Substitutions in a minibinder against MsrA

The target is peptide methionine sulfoxide reductase MsrA from Bacillota: MKKETIYLAGGCFWGTEKYMQGVDGVLETRVGYALGEKPLWNPPLKESVTYEEVCNHSGHAEAVEVVFDAEKISLTEILREYCYTIDPTSLGRQGMDIGIQYRTGIYSLTEKQRQTAQAFLDTLQKDYKQPIMIENLPLRQFIQAETYHQKYLEKNPNGYCHINFEKIAAQKAAKAEKQD

The starting binder, our first template, is: QSRSQKRIYRRLSALYDYLLYLRYERQQQRAAAEEAGDEERAERYDRIERRLEREIRATRQRMDELAQ

Modelled complex:
């Protein structure tokens, strides 16, 4: 087993966490607030932030820490699964959730991960006429969200979720048929 | 006066500022691509800048509507 960690922002982190927990090879998740490293726009770092502060423009994105077994699933495959849960061309919203905290992003711990993510995004762009707007940045900060938010949809199956699992399953089934 | 409207306005204002920084970044990247003679990259950044300009205008319009 070879543990690897990546941070993924895809709108409301309740749904993103629930989806990633179901991906074979994912070992652990936790939800939190992430900042990527941008040379020209770096909001002040805080020792901690709350959900309310993030909603009031701390600059953080809602994100999921995903720990996976790199011998079972590649980072590229993790990113492919993640992209089923979002509109990759959206700016500052996913579904009914509007705000910079709902922006999309891939935040890496190593330059190798960032380069793998960039190659993935370059290939994905071929499927879209509009530019993909997913951030691809080194992780600057990740603050674990309040305990209430952890595994929220596992604890509250009827809770709000912006992700359409049935649609994703259909998309994946269609892709499998094309390979035949 | 509405707390909900003030919260929405603040979210849009933060998004507006973020979009301005994204446009600035793409402008810098396009200039660098042009200096390097990389026309394909320069055109890609230009398309992103044009989209960002539309999003900036749309976000500003929504903010103006809430400020009334």
């Amino acid at each position: 087993m070879k543990k690897e960690t990546i941070y993924l922002a895809g709108g409301c982190f309740w749904g993103t966490e629930k989806y990633m927990q179901g991906v074979d090879g994912v070992l652990e998740t936790r939800v939190g607030y992430a900042l990527g490293e941008k040379p020209l726009w770096n909001p002040p770092l805080k020792e901690s932030v709350t959900y309310e502060e993030v909603c009031n423009h701390s600059g953080h994105a809602e994100a999921v820490e995903v720990v996976f077994d790199a011998e079972k699933i590649s980072l590229t495959e993790i990113l492919r699964e993640y992209c089923y849960t979002i509109d990759p061309t959206s700016l500052g919203r996913q579904g009914m959730d509007i705000g910079i905290q709902y922006r999309t992003g891939i935040y890496s711990l190593t330059e190798k991960q960032r380069q793998t993510a960039q190659a993935f995004l370059d290939t994905l762009q071929k499927d879209y006429k509009q530019p993909i707007m997913i951030e691809n940045l080194p992780l600057r900060q990740f603050i674990q969200a309040e305990t209430y938010h952890q595994k929220y949809l596992e604890k509250n199956p009827n809770g709000y979720c912006h992700i359409n699992f049935e649609k994703i399953a259909a998309q994946k089934a269609a892709k499998a048929e094309k390979q035949d | 006066q509405s707390r909900s409207q003030k919260r929405i306005y603040r979210r849009l204002s933060a998004l507006y500022d973020y979009l301005l920084y994204l446009r600035y970044e793409r402008q810098q990247q396009r200039a660098a691509a042009e200096e390097a003679g990389d026309e394909e990259r320069a055109e890609r950044y230009d398309r992103i800048e044009r989209r960002l300009e539309r999003e900036i205008r749309a976000t500003r319009q929504r903010m103006d509507e809430l400020a009334q």

All structures here are computed, so every effect on binding is a prediction rather than a measurement.

What happens when the binder takes Y21H, L52M and E55N together? Predicted binding is far weaker. In the template, Y21 on helix 1 rests against the target's W41, while L52 and E55 on helix 2 lie against the target's L91. The mutant has no reliable pose, and disturbing both patches at once leaves the cause open.

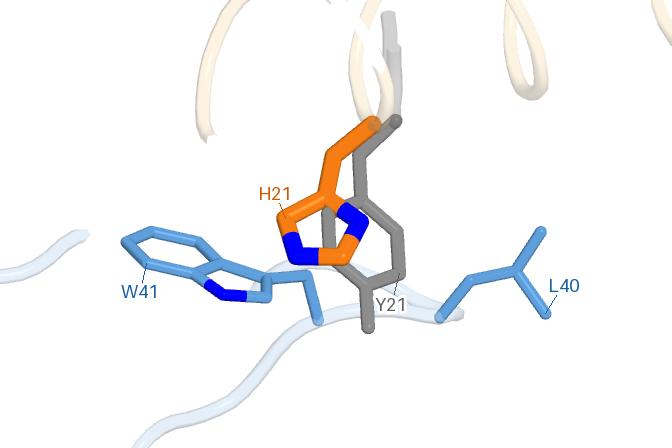
Y21H beside the target's L40 and W41, with the old side chain gray, the new one orange and target residues blue. Only one of the repeated predictions is pictured each time, with dashes for its possible hydrogen bonds; a bond that most other predictions lack is treated as absent in the text.

How does I48L fare alongside E55K? The pair weakens predicted binding. I48 on helix 2 ordinarily fits against the target's P131 and M133, and E55K reverses a charge beside the target's L91. Either could matter, but the mutant's placement is too uncertain to tell.

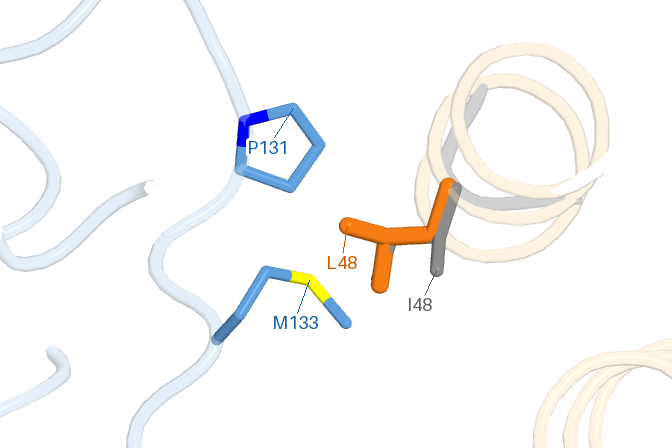
I48L, overlaid on the template's pose, near the target's P131 and M133.

What do R10Y and R11Y do on helix 1? Binding is predicted to be weaker. R10 hydrogen-bonds to the target's N56 and H57, whereas R11 only grazes the surface nearby. Tyrosine lacks arginine's charge and flexibility, though no dependable pose emerges to show whether that is the cause.

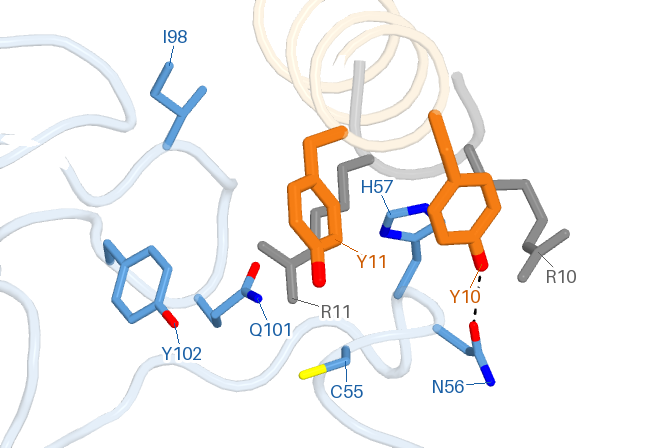
R10Y and R11Y near the target's N56, H57 and I98.

What about A14I alone? Predicted binding weakens. The methyl group of A14, on helix 1, sits against the target's H57 and I100. The mutant cannot be placed with confidence, but a reasonable inference is that this spot has little room for a larger side chain.

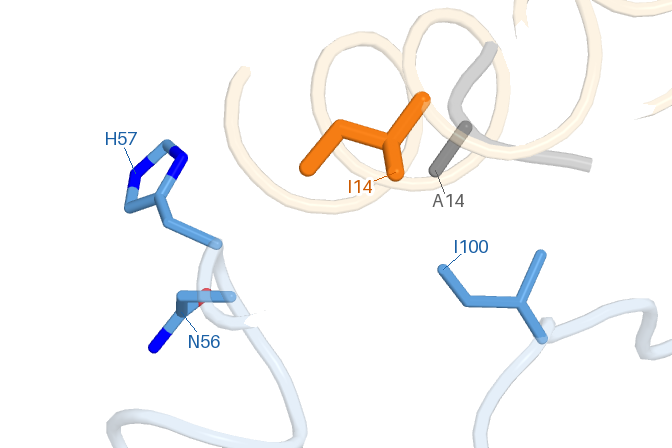
A14I beside the target's H57 and I100.

What follows from Y18T, E25K and R51Q? Predicted binding is much weaker, with no trustworthy pose. On helix 1, Y18 lies against the target's W41, I100 and R103 and hydrogen-bonds to its E135, while E25 forms a salt bridge with the target's K38. On helix 2, R51 hydrogen-bonds to the target backbone at T89 and P131. A lost ring, a reversed charge and a shorter donor could each contribute.

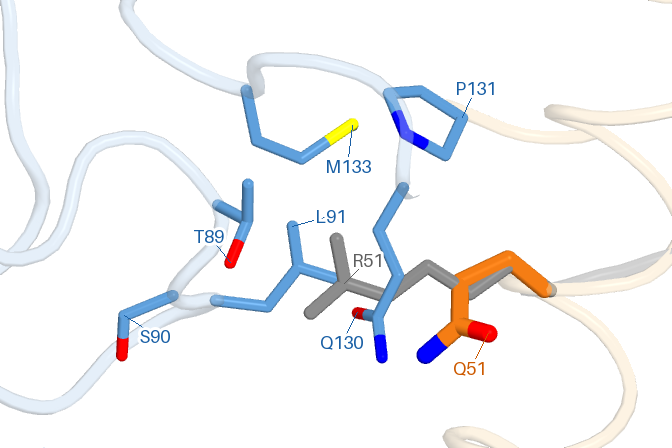
R51Q, overlaid on the template's pose, near the target's T89, L91 and P131.

How do R11W, A14V and L52V combine? They give weaker predicted binding and an uncertain pose. Valine adds bulk at binder position 14, facing the target's H57 and I100, and shortens the reach of position 52 toward the target's L91. Crowding at 14 would agree with A14I, but these effects and that of the tryptophan cannot be separated.

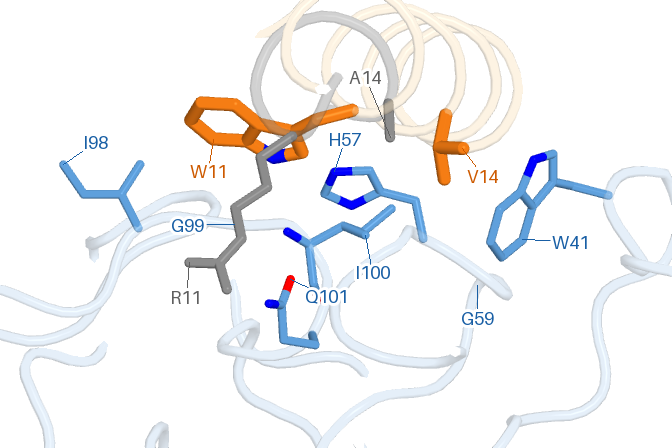
R11W and A14V near the target's H57, I98 and I100.

What does R51H do by itself? Predicted binding is stronger. Histidine keeps the hydrogen bond to the target's T89 backbone, gives up the one to P131 and the contact with L91, and settles against Q130, P131 and M133. A compact ring that both packs and hydrogen-bonds seems to suit these loops, even though the binder's R10 loses its bond to the target's N56. This mutant becomes the template.

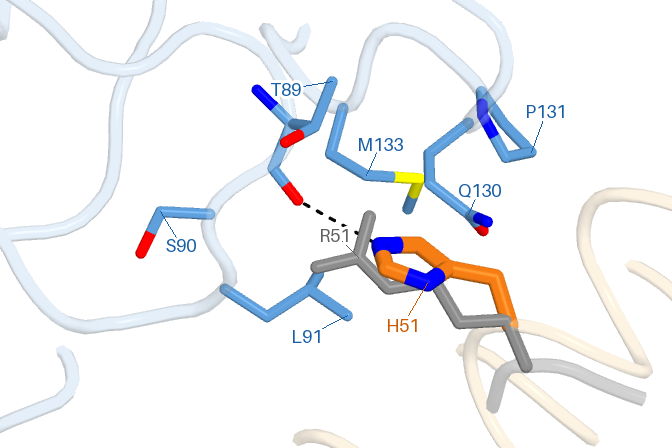
R51H among the target's T89, Q130, P131 and M133.

What comes of R10E with L22K? Predicted binding is far weaker. In this template, R10 merely brushes the target's H57, and L22 on helix 1 brushes the target's K38 and L91. A lysine near K38 might be repelled, but without a reliable pose these light contacts explain little.

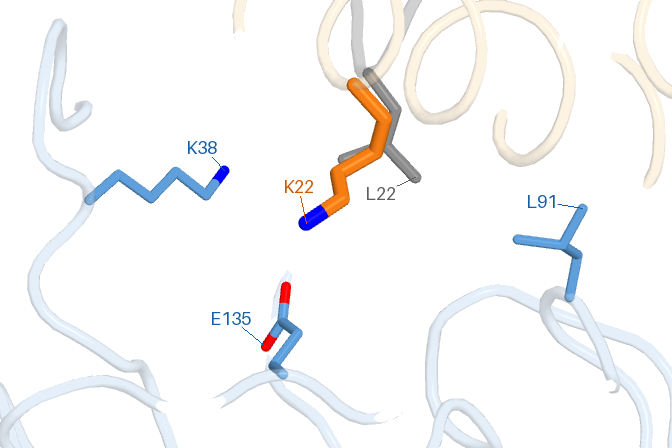
L22K near the target's K38, L91 and E135.

How does I48L behave without a partner substitution? It weakens predicted binding. Leucine still meets the target's P131 but no longer its M133. The binder's H51 also loses its hydrogen bond to the target's T89, and L52 and E55 leave the target's L91, although L22 gains contact there. The different branching apparently changes how helix 2 sits.

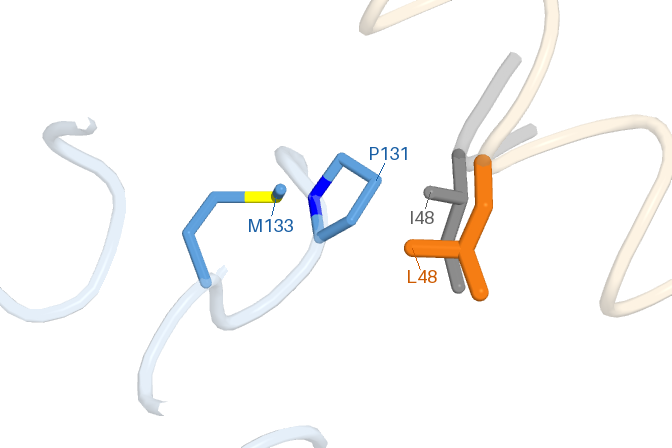
I48L beside the target's P131 and M133.

And R11L alone? Binding is predicted to be far weaker. Arginine lightly touches the target's C55, H57, I98, Q101 and Y102, and leucine still grazes the first three. Elsewhere, the binder's R44 even gains a salt bridge with the target's D122. The contacts do not account for so large a loss.

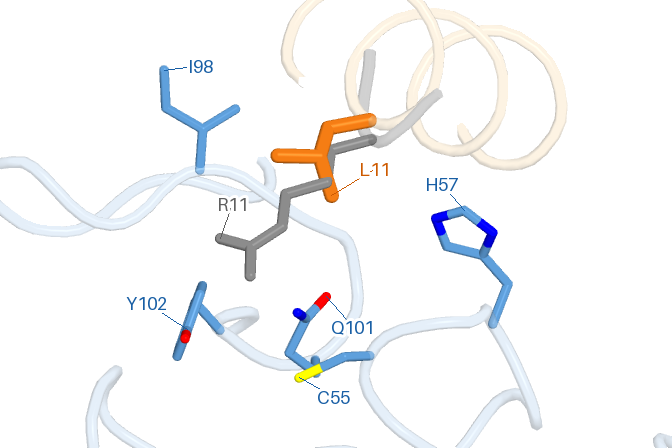
R11L near the target's C55, H57, I98, Q101 and Y102.

What is the effect of A14Y with H51L? Predicted binding becomes much weaker, and the pose is unresolved. Tyrosine puts a large ring where alanine meets the target's H57, and the leucine side chain cannot replace histidine's hydrogen bond to the target's T89. Both are plausible costs.

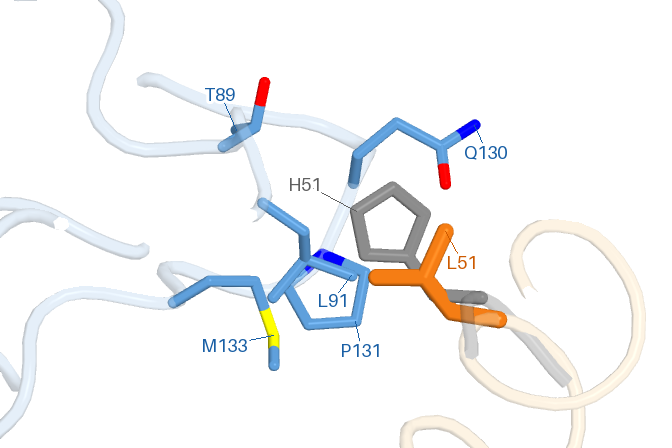
H51L near the target's T89, Q130, P131 and M133.

Where do L22D, I48Y and H51Y lead? Predicted binding is about the same, so the template stays. D22 forms a salt bridge with the target's K38. Both tyrosines lie against the target's P131 and M133, and Y51 preserves the bond to its T89 backbone. The binder's Y18 gains packing while Y21 loses some, so gains and losses may cancel.

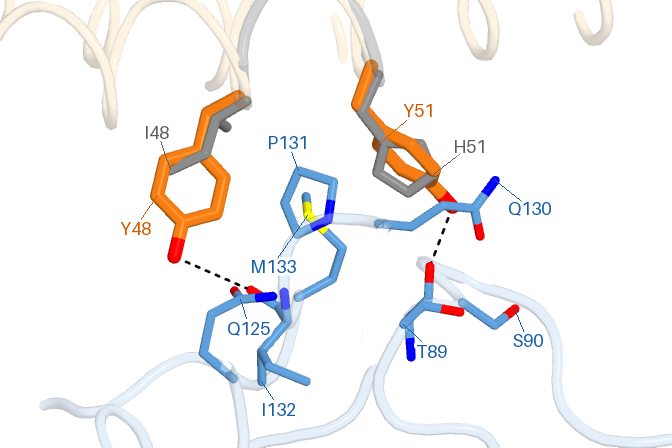
I48Y and H51Y near the target's T89, P131 and M133.

What about Y18F with E25L? The result is weaker predicted binding. Phenylalanine keeps the target's I100 and R103 but loses W41 and, lacking a hydroxyl, the bond to E135. L25 trades the salt bridge with the target's K38 for packing against P39 and L40, while the binder's Y21 slips off the target's L40 and W41. The new contacts seem not to repay these losses.

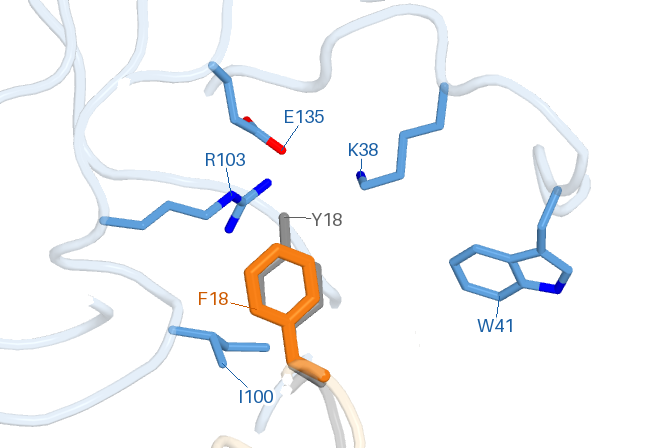
Y18F near the target's W41, I100, R103 and E135.

How does Y18W fare with A58R? Predicted binding strengthens, and this mutant is the new template. Tryptophan forgoes the bond to the target's E135 but retains W41, I100 and R103 and adds L91. On helix 2, where A58 had no lasting contact, arginine approaches the target's like-charged R93. The broader ring looks the likelier benefit, though neither substitution is tested alone.

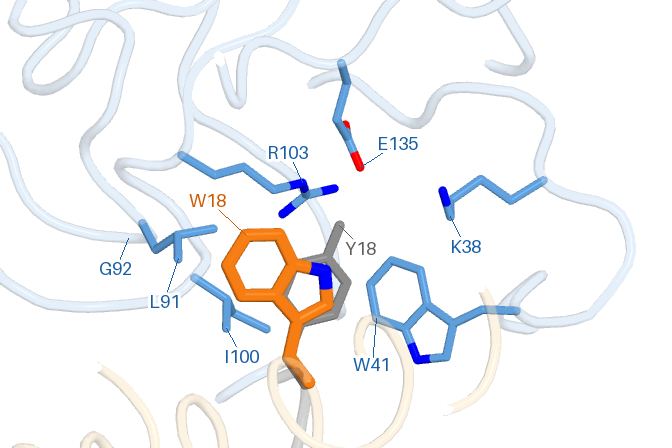
Y18W among the target's W41, L91, I100 and R103.

What do R10H, R47M and R58Y bring? Predicted binding hardly changes, and the template is kept. H10 retains a backbone hydrogen bond with the target's H57. On helix 2, M47 touches the target's P131 only lightly, as arginine did, and grazes K129. Y58 removes the like charge near the target's R93 but makes little contact in return.

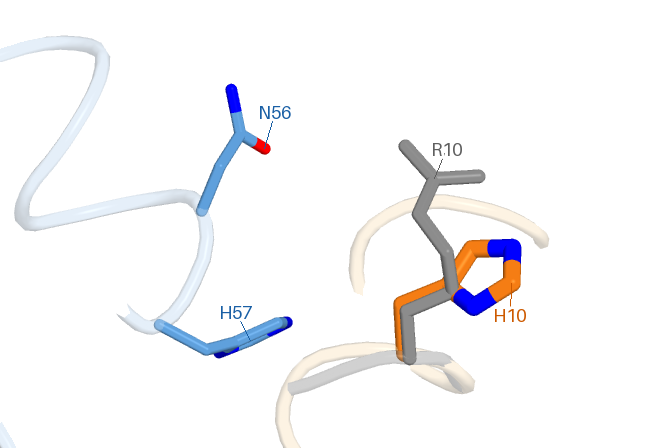
R10H beside the target's N56 and H57.

What does Y24H do? It leaves predicted binding essentially unchanged and is not carried forward. This helix 1 position meets the target's L40 in the starting design, but by now neither tyrosine nor histidine makes a lasting contact, which probably explains the indifference.

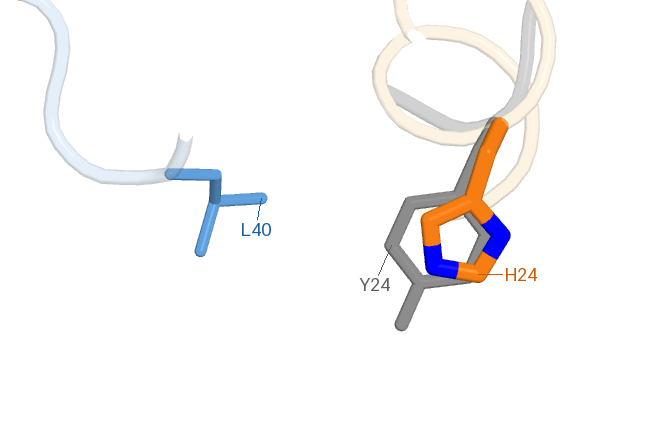
Y24H near the target's L40.

What happens with R41K, R47W and R62E on helix 2? Predicted binding is stronger, and all three are kept. Binder position 41 stays clear of the target. Where R47 only grazed the target's P131, tryptophan spreads over Q125, Q130 and P131 and hydrogen-bonds to the K129 backbone. R62 brushed the target's I98, whereas E62 forms a salt bridge with its R93. The binder's H51 and T59 also gain hydrogen bonds, to the target's Q130 and R93 respectively. The ring and the acid may both help, but their shares are unknown.

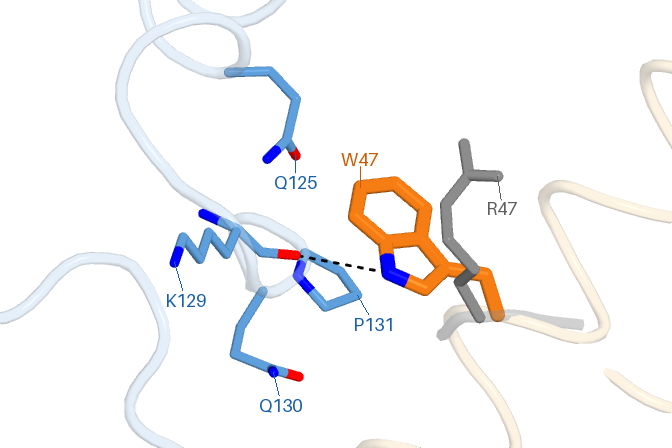
R47W against the target's Q125, K129, Q130 and P131.

The best design carries Y18W, R41K, R47W, R51H, A58R and R62E, and is predicted to bind far more strongly than the start: QSRSQKRIYRRLSALYDWLLYLRYERQQQRAAAEEAGDEEKAERYDWIERHLEREIRRTRQEMDELAQ

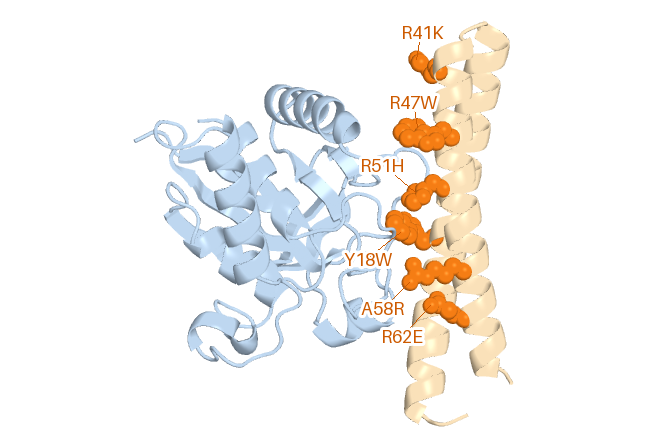
The final complex, with the target pale blue, the binder pale orange and side chains that differ from the start as orange spheres.

On helix 1, the predictions favor a small residue at 14 against the target's H57, a broad aromatic at 18 over its L91, I100 and R103, and arginine at 11, for reasons the contacts leave unclear. The best design also retains Y21 against the target's L40 and W41, and E25 paired with its K38.

On helix 2, they favor tryptophan at 47 and isoleucine at 48 around the target's P131, and at 51 a ring that can hydrogen-bond to the target's T89 backbone. The binder's L19 and L52 cover the target's L91, while acids at 55 and 62 pair with its R93. Of these choices, only those at 11, 14, 48 and 51 rest on single substitutions. The predictions argue against bulk at 14, leucine at 11 or 48 and, less directly, a smaller side chain at 18 or a positive charge facing the target's K38.